# Designing a minibinder for Nitrosomonas FliT

The target is the protein FliT from Nitrosomonas: MNEAQILATYKAILATTRQMLVAVEKNEWDTVNKLGQQCKQLTDTLTAHPIRQVLSKEAQKEKVALIQQIFACDAKIRAITEPGITRLHHYLSSVHKAIE

The starting design is a 79-residue minibinder: SEEEEDAKMYKKWYIRLRRQLYVYMKKELKELKKLMKKYKNHPEIYKAIKEDYDNTKKALKEAEYIIKIEELEEEEEEQ

Structure prediction before any mutation:
């Protein structure tokens, strides 16, 4: 995979994860399951192609931002499905901002 | 109910999805270390790779924290 393909895959994972959040909010669990399978396929694509080249500085920044947004979205989904996690989601967001 | 079973199935898939990405990110950190070693005599490239490594590692620690909480919750359910 080249630099553009790597970023496109991360962008697709983020977009799919955001769609899963919307579906969770609507209790559309068949849709959530389909989107989860799609997200797994995208993740499998990344794991099959380890990085073997130096990314540009712009691509590195974009990759890191996409990763942070993906996991932040995961935390929101979890807060809806596991109400006790809401306090932990806020804690993780605070730690993330403090590190910046 | 069917909705409760769907939510339980989603939780298992969601946990596995997050672990898969986390494991990939740990592998990426190892690959970035290999690249740092490869380019240790090229200061500008080395600095760019180290920056990517440090930022990725920070992002991964946040994900690791979420994953550890999920493991504790699974242990409680197994009782």
């Amino acid at each position: 995979m080249n630099e553009a393909q790597i970023l496109a895959t991360y962008k697709a994972i983020l977009a799919t994860t955001r769609q899963m959040l919307v579906a969770v909010e609507k209790n559309e669990w068949d849709t959530v399951n389909k989107l989860g399978q799609q997200c797994k396929q995208l993740t499998d694509t990344l794991t099959a192609h380890p990085i073997r080249q130096v990314l540009s500085k712009e691509a590195q920044k974009e990759k890191v931002a996409l990763i942070q947004q993906i996991f932040a979205c995961d935390a929101k989904i979890r807060a809806i499905t596991e109400p006790g996690i809401t306090r932990l989601h806020h804690y993780l967001s605070s730690v993330h901002k403090a590190i910046e | 109910s069917e909705e409760e079973e769907d939510a339980k199935m989603y939780k298992k898939w969601y946990i596995r999805l997050r672990r898969q990405l986390y494991v990939y990110m740990k592998k990426e950190l190892k690959e970035l270390k290999k690249l740092m070693k490869k380019y240790k005599n090229h200061p500008e490239i080395y600095k760019a790779i180290k920056e990517d490594y440090d930022n990725t590692k920070k992002a991964l620690k946040e994900a690791e924290y979420i994953i550890k909480i999920e493991e504790l919750e699974e242990e409680e359910e197994e009782q």

Every structure and binding outcome here is a computed prediction, untested by experiment.

1. What do I69T and E73K do in the binder's second helix? The modelled interaction gets weaker, so the starting design stays. I69 only grazes the target, but E73 forms a salt bridge with target R78. The variant cannot be placed reliably, perhaps because lysine turns that attraction into repulsion.

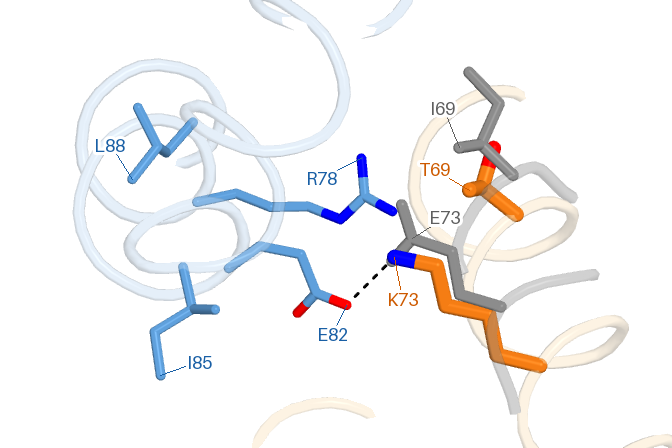
E73K and I69T are shown with old side chains in gray, new ones in orange, and target R78, E82, I85 and L88 in blue. In every panel, a dashed line is a polar contact in that particular model; the text goes by what most predictions agree on, which may be fewer bonds.

2. How does the design fare with A7F in the first helix and E70N in the second? It is expected to be a stronger binder, and both replacements are kept. Like alanine, F7 touches target W29, but its larger ring also reaches T81. N70 gives up a salt bridge with target R78, a loss that the extra packing and new contacts with target N33 may outweigh.

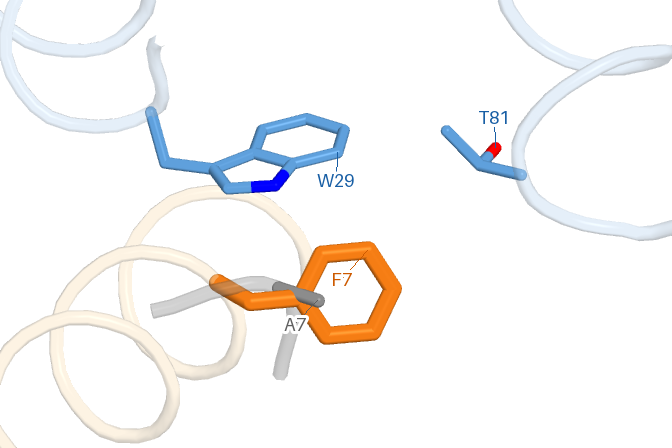
A7F is shown with target W29 and T81.

3. What happens with D6N and R16I in the first helix? The pair is predicted to be helpful and carries forward. N6 trades contacts with target D30 and N33 for hydrogen bonds to N27 and W29. I16 rests against target K40, whereas arginine had no steady partner. Both replacements may relieve repulsion between like charges.

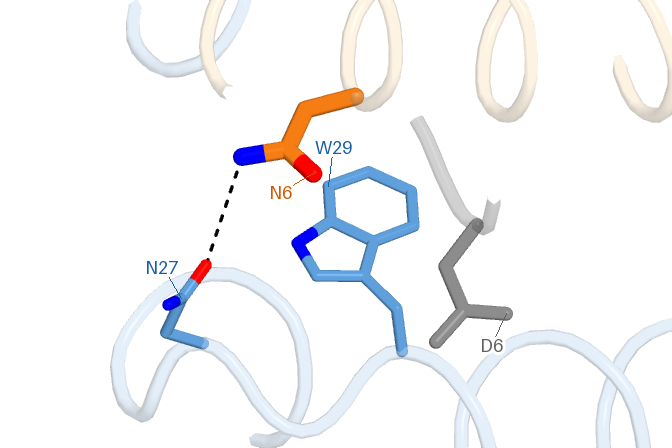
D6N appears beside target N27 and W29, with the old binder laid onto the new pose.

4. Do L21V and E51Q help or hurt? They are predicted to be very harmful and are dropped. Binder L21 lies against target F71, while E51 only brushes target K57 and Q60. No dependable complex emerges, possibly because valine is shorter and less suited to a helix.

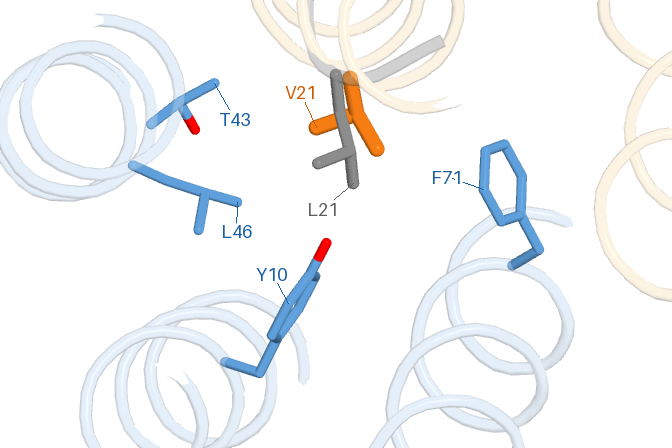
L21V is shown among target Y10, T43, L46 and F71.

5. What comes of D52Y and A59L in the second helix? The modelled interaction gets much stronger, making this the best design so far. Y52 replaces a salt bridge to target K63 with a hydrogen bond, still touches Q60, and adds packing against V54 and L55. L59 meets target V64 and I67, as alanine did, but may fill that hydrophobic patch better.

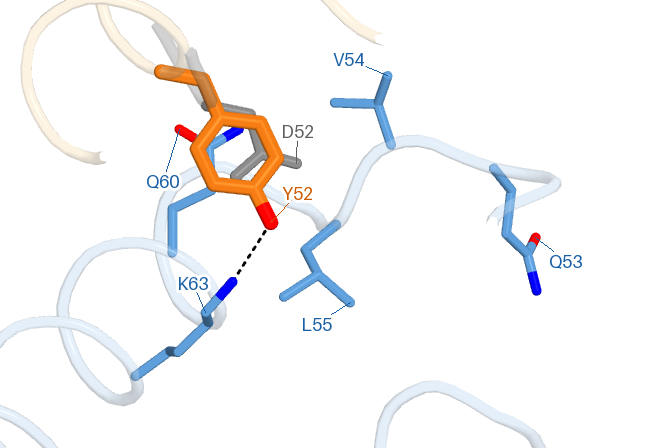
D52Y is shown with target Q53, V54, L55, Q60 and K63.

6. How does the first helix take N6M, W13Q and L21H? The variant is expected to be a far weaker binder and is discarded. Beforehand, N6 touches target W29, L21 meets the target's Y10, and W13 covers target G36, Q37 and K40 while hydrogen bonding to N33. The new arrangement is uncertain, but polar replacements at 13 and 21 plausibly cost hydrophobic packing.

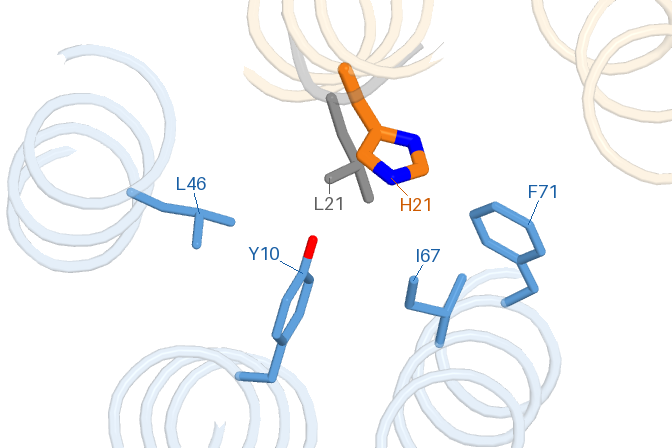
L21H, laid onto the earlier pose, sits among target Y10, L46, I67 and F71.

7. What is the effect of E31K with L59F? The modelled interaction gets much weaker, and neither is kept. E31 had rested on target I51, and L59 on target V64 and I67. The ring may be too bulky, though without a trustworthy structure the charge reversal is also a suspect.

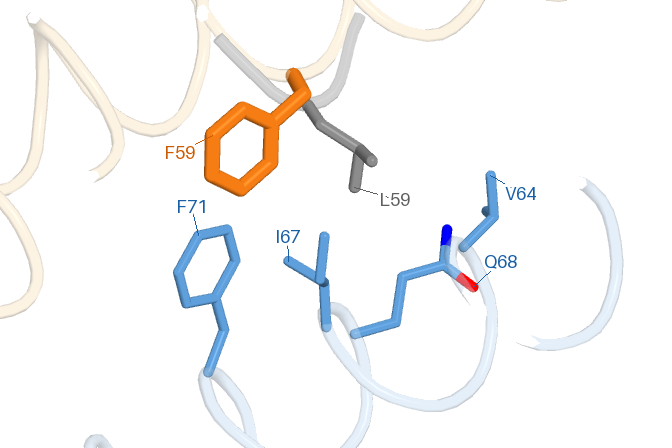
L59F is overlaid on the earlier pose near target V64, I67, Q68 and F71.

8. Where do L21F and A63G lead? They are predicted to be harmful, so the best design so far stands. F21 keeps leucine's contact with the target's Y10 and adds I13, T43, I70 and F71. However, G63 nearly loses alanine's contact with target F71, and binder R18 and Q20 lose hydrogen bonds to target T17 and T47. Extra packing at one position may not repay losses around it.

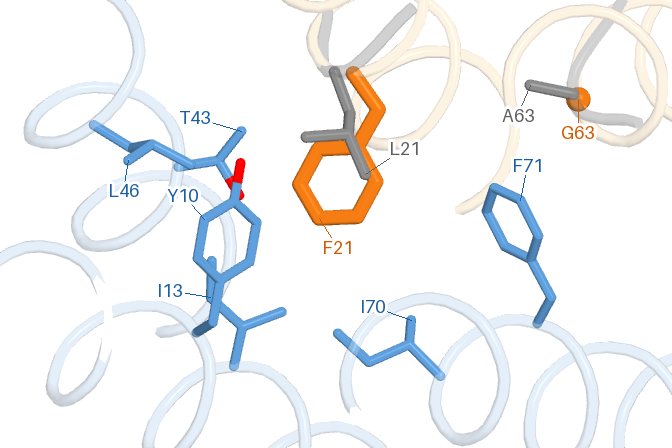
L21F and A63G appear with target Y10, I13, T43, L46, I70 and F71.

9. What about W13Y, E51Q and L59Y? This variant is expected to bind far more weakly and is set aside. Its placement is unresolved. Tyrosine may not reproduce W13's broad packing and hydrogen bond to target N33, and at 59 it may crowd target V64 and I67.

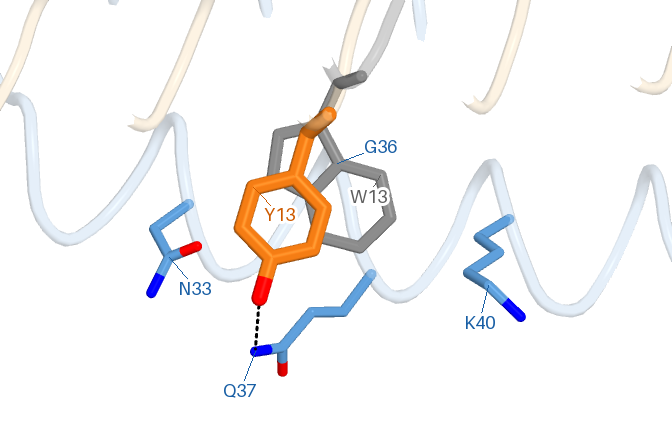
W13Y is shown with target N33, G36, Q37 and K40.

10. How do Y14N, E28Q and L59W work out? They are predicted to be very harmful and are not kept. Y14 had packed against target D74 and R78, and E28 had formed a salt bridge with target K63. Lost packing, lost charge or added bulk at 59 could each explain why no convincing complex forms.

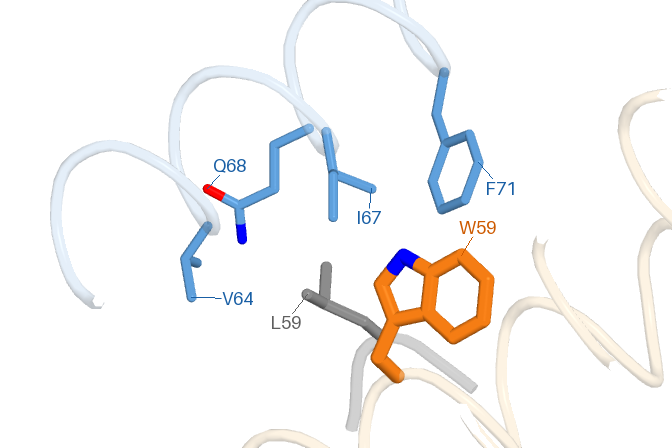
L59W, placed on the earlier pose, faces target V64, I67, Q68 and F71.

11. What follows from F7H, L17P and E62D? The modelled interaction gets far weaker, and the variant is dropped. Previously, F7 touches target W29 and T81, L17 target C39 and K40, and E62 target F71. No reliable structure results, but proline is a likely culprit because it interrupts a helix's backbone hydrogen bonds.

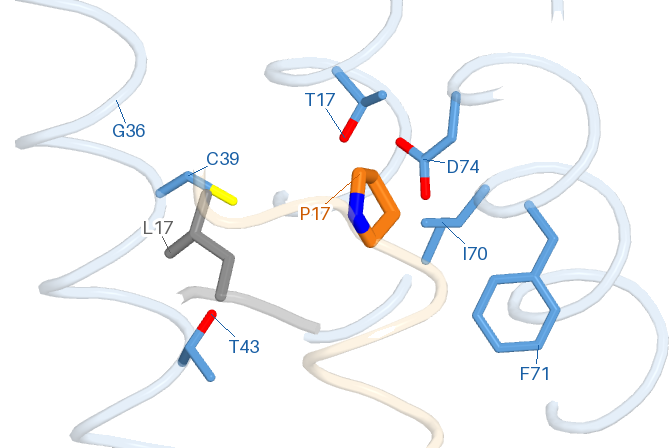
L17P is laid onto the earlier pose among target residues including C39, T43 and I70.

12. Do E28Q and E51T make a difference? The pair is predicted to be very harmful and is rejected. E51 merely skims target K57, whereas E28 touches target I51 and pairs with K63. Losing that salt bridge seems the likelier cause, although the variant's own contacts cannot be established.

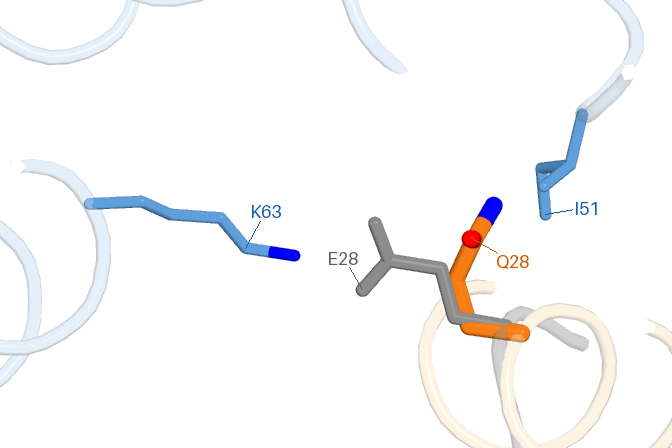
E28Q is overlaid on the earlier pose beside target I51 and K63.

13. How does the first helix respond to W13M and Q20F? A much weaker binder is expected, so both are discarded. The variant finds no clear position on the target. Methionine lacks tryptophan's broad ring, and phenylalanine cannot make Q20's hydrogen bonds to target D44 and T47, so either could be responsible.

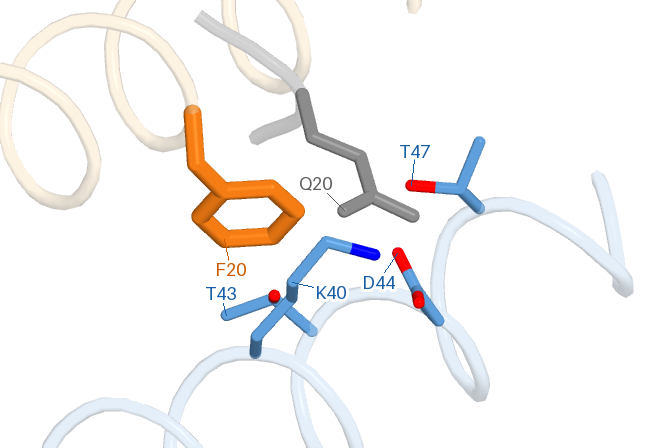
Q20F is shown with target K40, T43, D44 and T47.

14. What do Y14L, A48L and I66L bring? The modelled interaction gets stronger, and all three join the best design so far. L14 touches target C73 and D74 instead of D74 and R78. L48 reaches target K57, where alanine had no steady partner, and L66 keeps the contact with target F71. The binder also shifts, bringing its Y10 against target V24, V32 and D74, so the gain may reflect the overall fit.

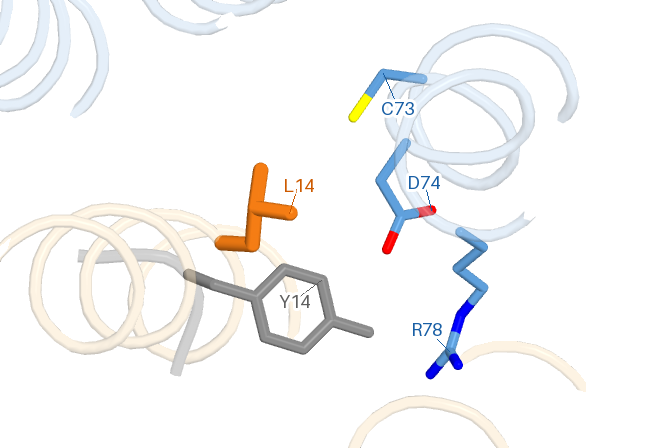
Y14L is shown with target C73, D74 and R78.

15. How do F7Y, W13M and L17M fare in the first helix? They are predicted to be very harmful and are left behind. Y7 swaps target I77 for W29. M13 covers less of the target and loses the hydrogen bond to N33, while M17 gains target K40 but loses I13, T43 and I70. Thinner packing probably explains the decline.

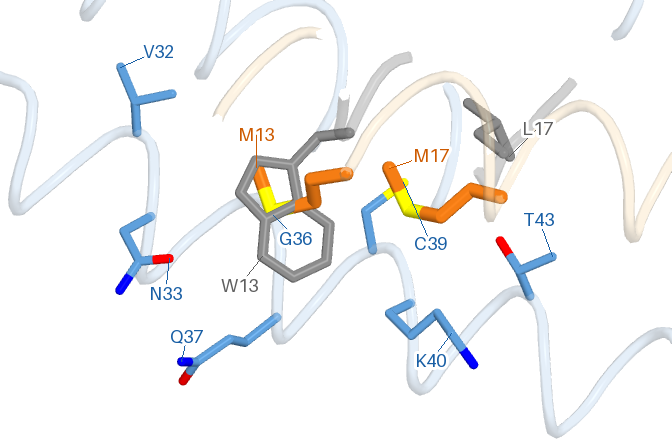
W13M and L17M appear with target V32, N33, G36, Q37, C39, K40 and T43.

16. What results from I16V, L21I and E51H? The modelled interaction gets much weaker, and none is retained. V16 and I21 still touch target K40 and F71 respectively, and H51 loses only a glancing contact, which explains little. Elsewhere, binder W13 loses packing against target M20 and N33, hinting at an indirect effect.

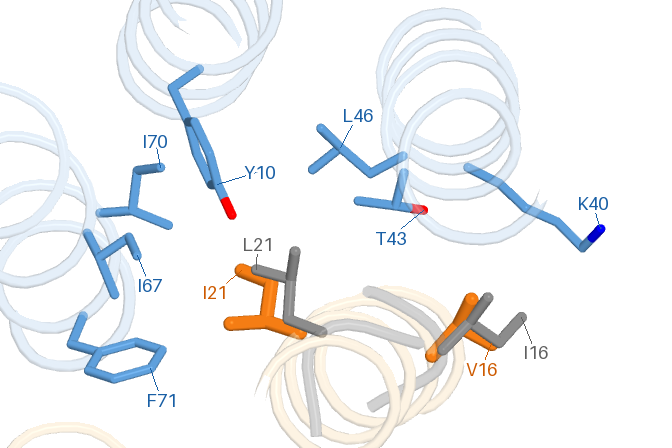
L21I and I16V are shown among target residues including K40, L46 and F71.

17. What do F7L, M25A and L66E do together? The variant is expected to be a far weaker binder and is dropped. F7 had rested on target I77 and T81, and both M25 and L66 on target F71. The new complex is uncertain, but shrinking one neighbor of F71 and charging another plausibly spoils its hydrophobic cover.

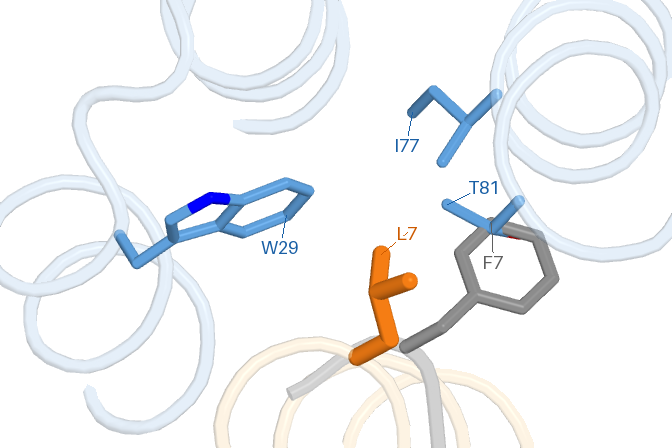
F7L is shown with target W29, I77 and T81.

The best design overall is variant 14, predicted to bind far more strongly than the start. It carries D6N, A7F, Y14L, R16I, A48L, D52Y, A59L, I66L and E70N: SEEEENFKMYKKWLIILRRQLYVYMKKELKELKKLMKKYKNHPEIYKLIKEYYDNTKKLLKEAEYLIKINELEEEEEEQ

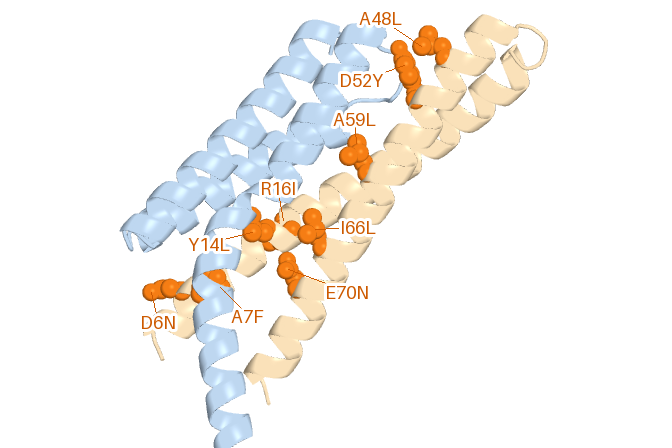
The final complex shows the target in pale blue and the binder in pale orange, with side chains that differ from the start as orange spheres.

Against FliT, the predictions favor a hydrophobic face on the binder's first helix: aromatic F7, Y10 and W13, followed by aliphatic L14, I16, L17 and L21. Polar partners complete it, with R18 and E28 forming salt bridges to target D74 and K63, and Q20 hydrogen bonding to target D44. On the second helix, they favor L48 and Y52 around the target's V54 to K57 stretch, L59 against target V64 and I67, A63 and L66 around target F71, and acidic E73 opposite target R78.

The predictions disfavor replacing binder F7, W13 or L21, putting an aromatic ring at 59, removing the charge at 28 or the hydrogen bonding at 20, and introducing proline or glycine into the contacting helices. Because every variant combines replacements, these preferences for single positions remain inferences.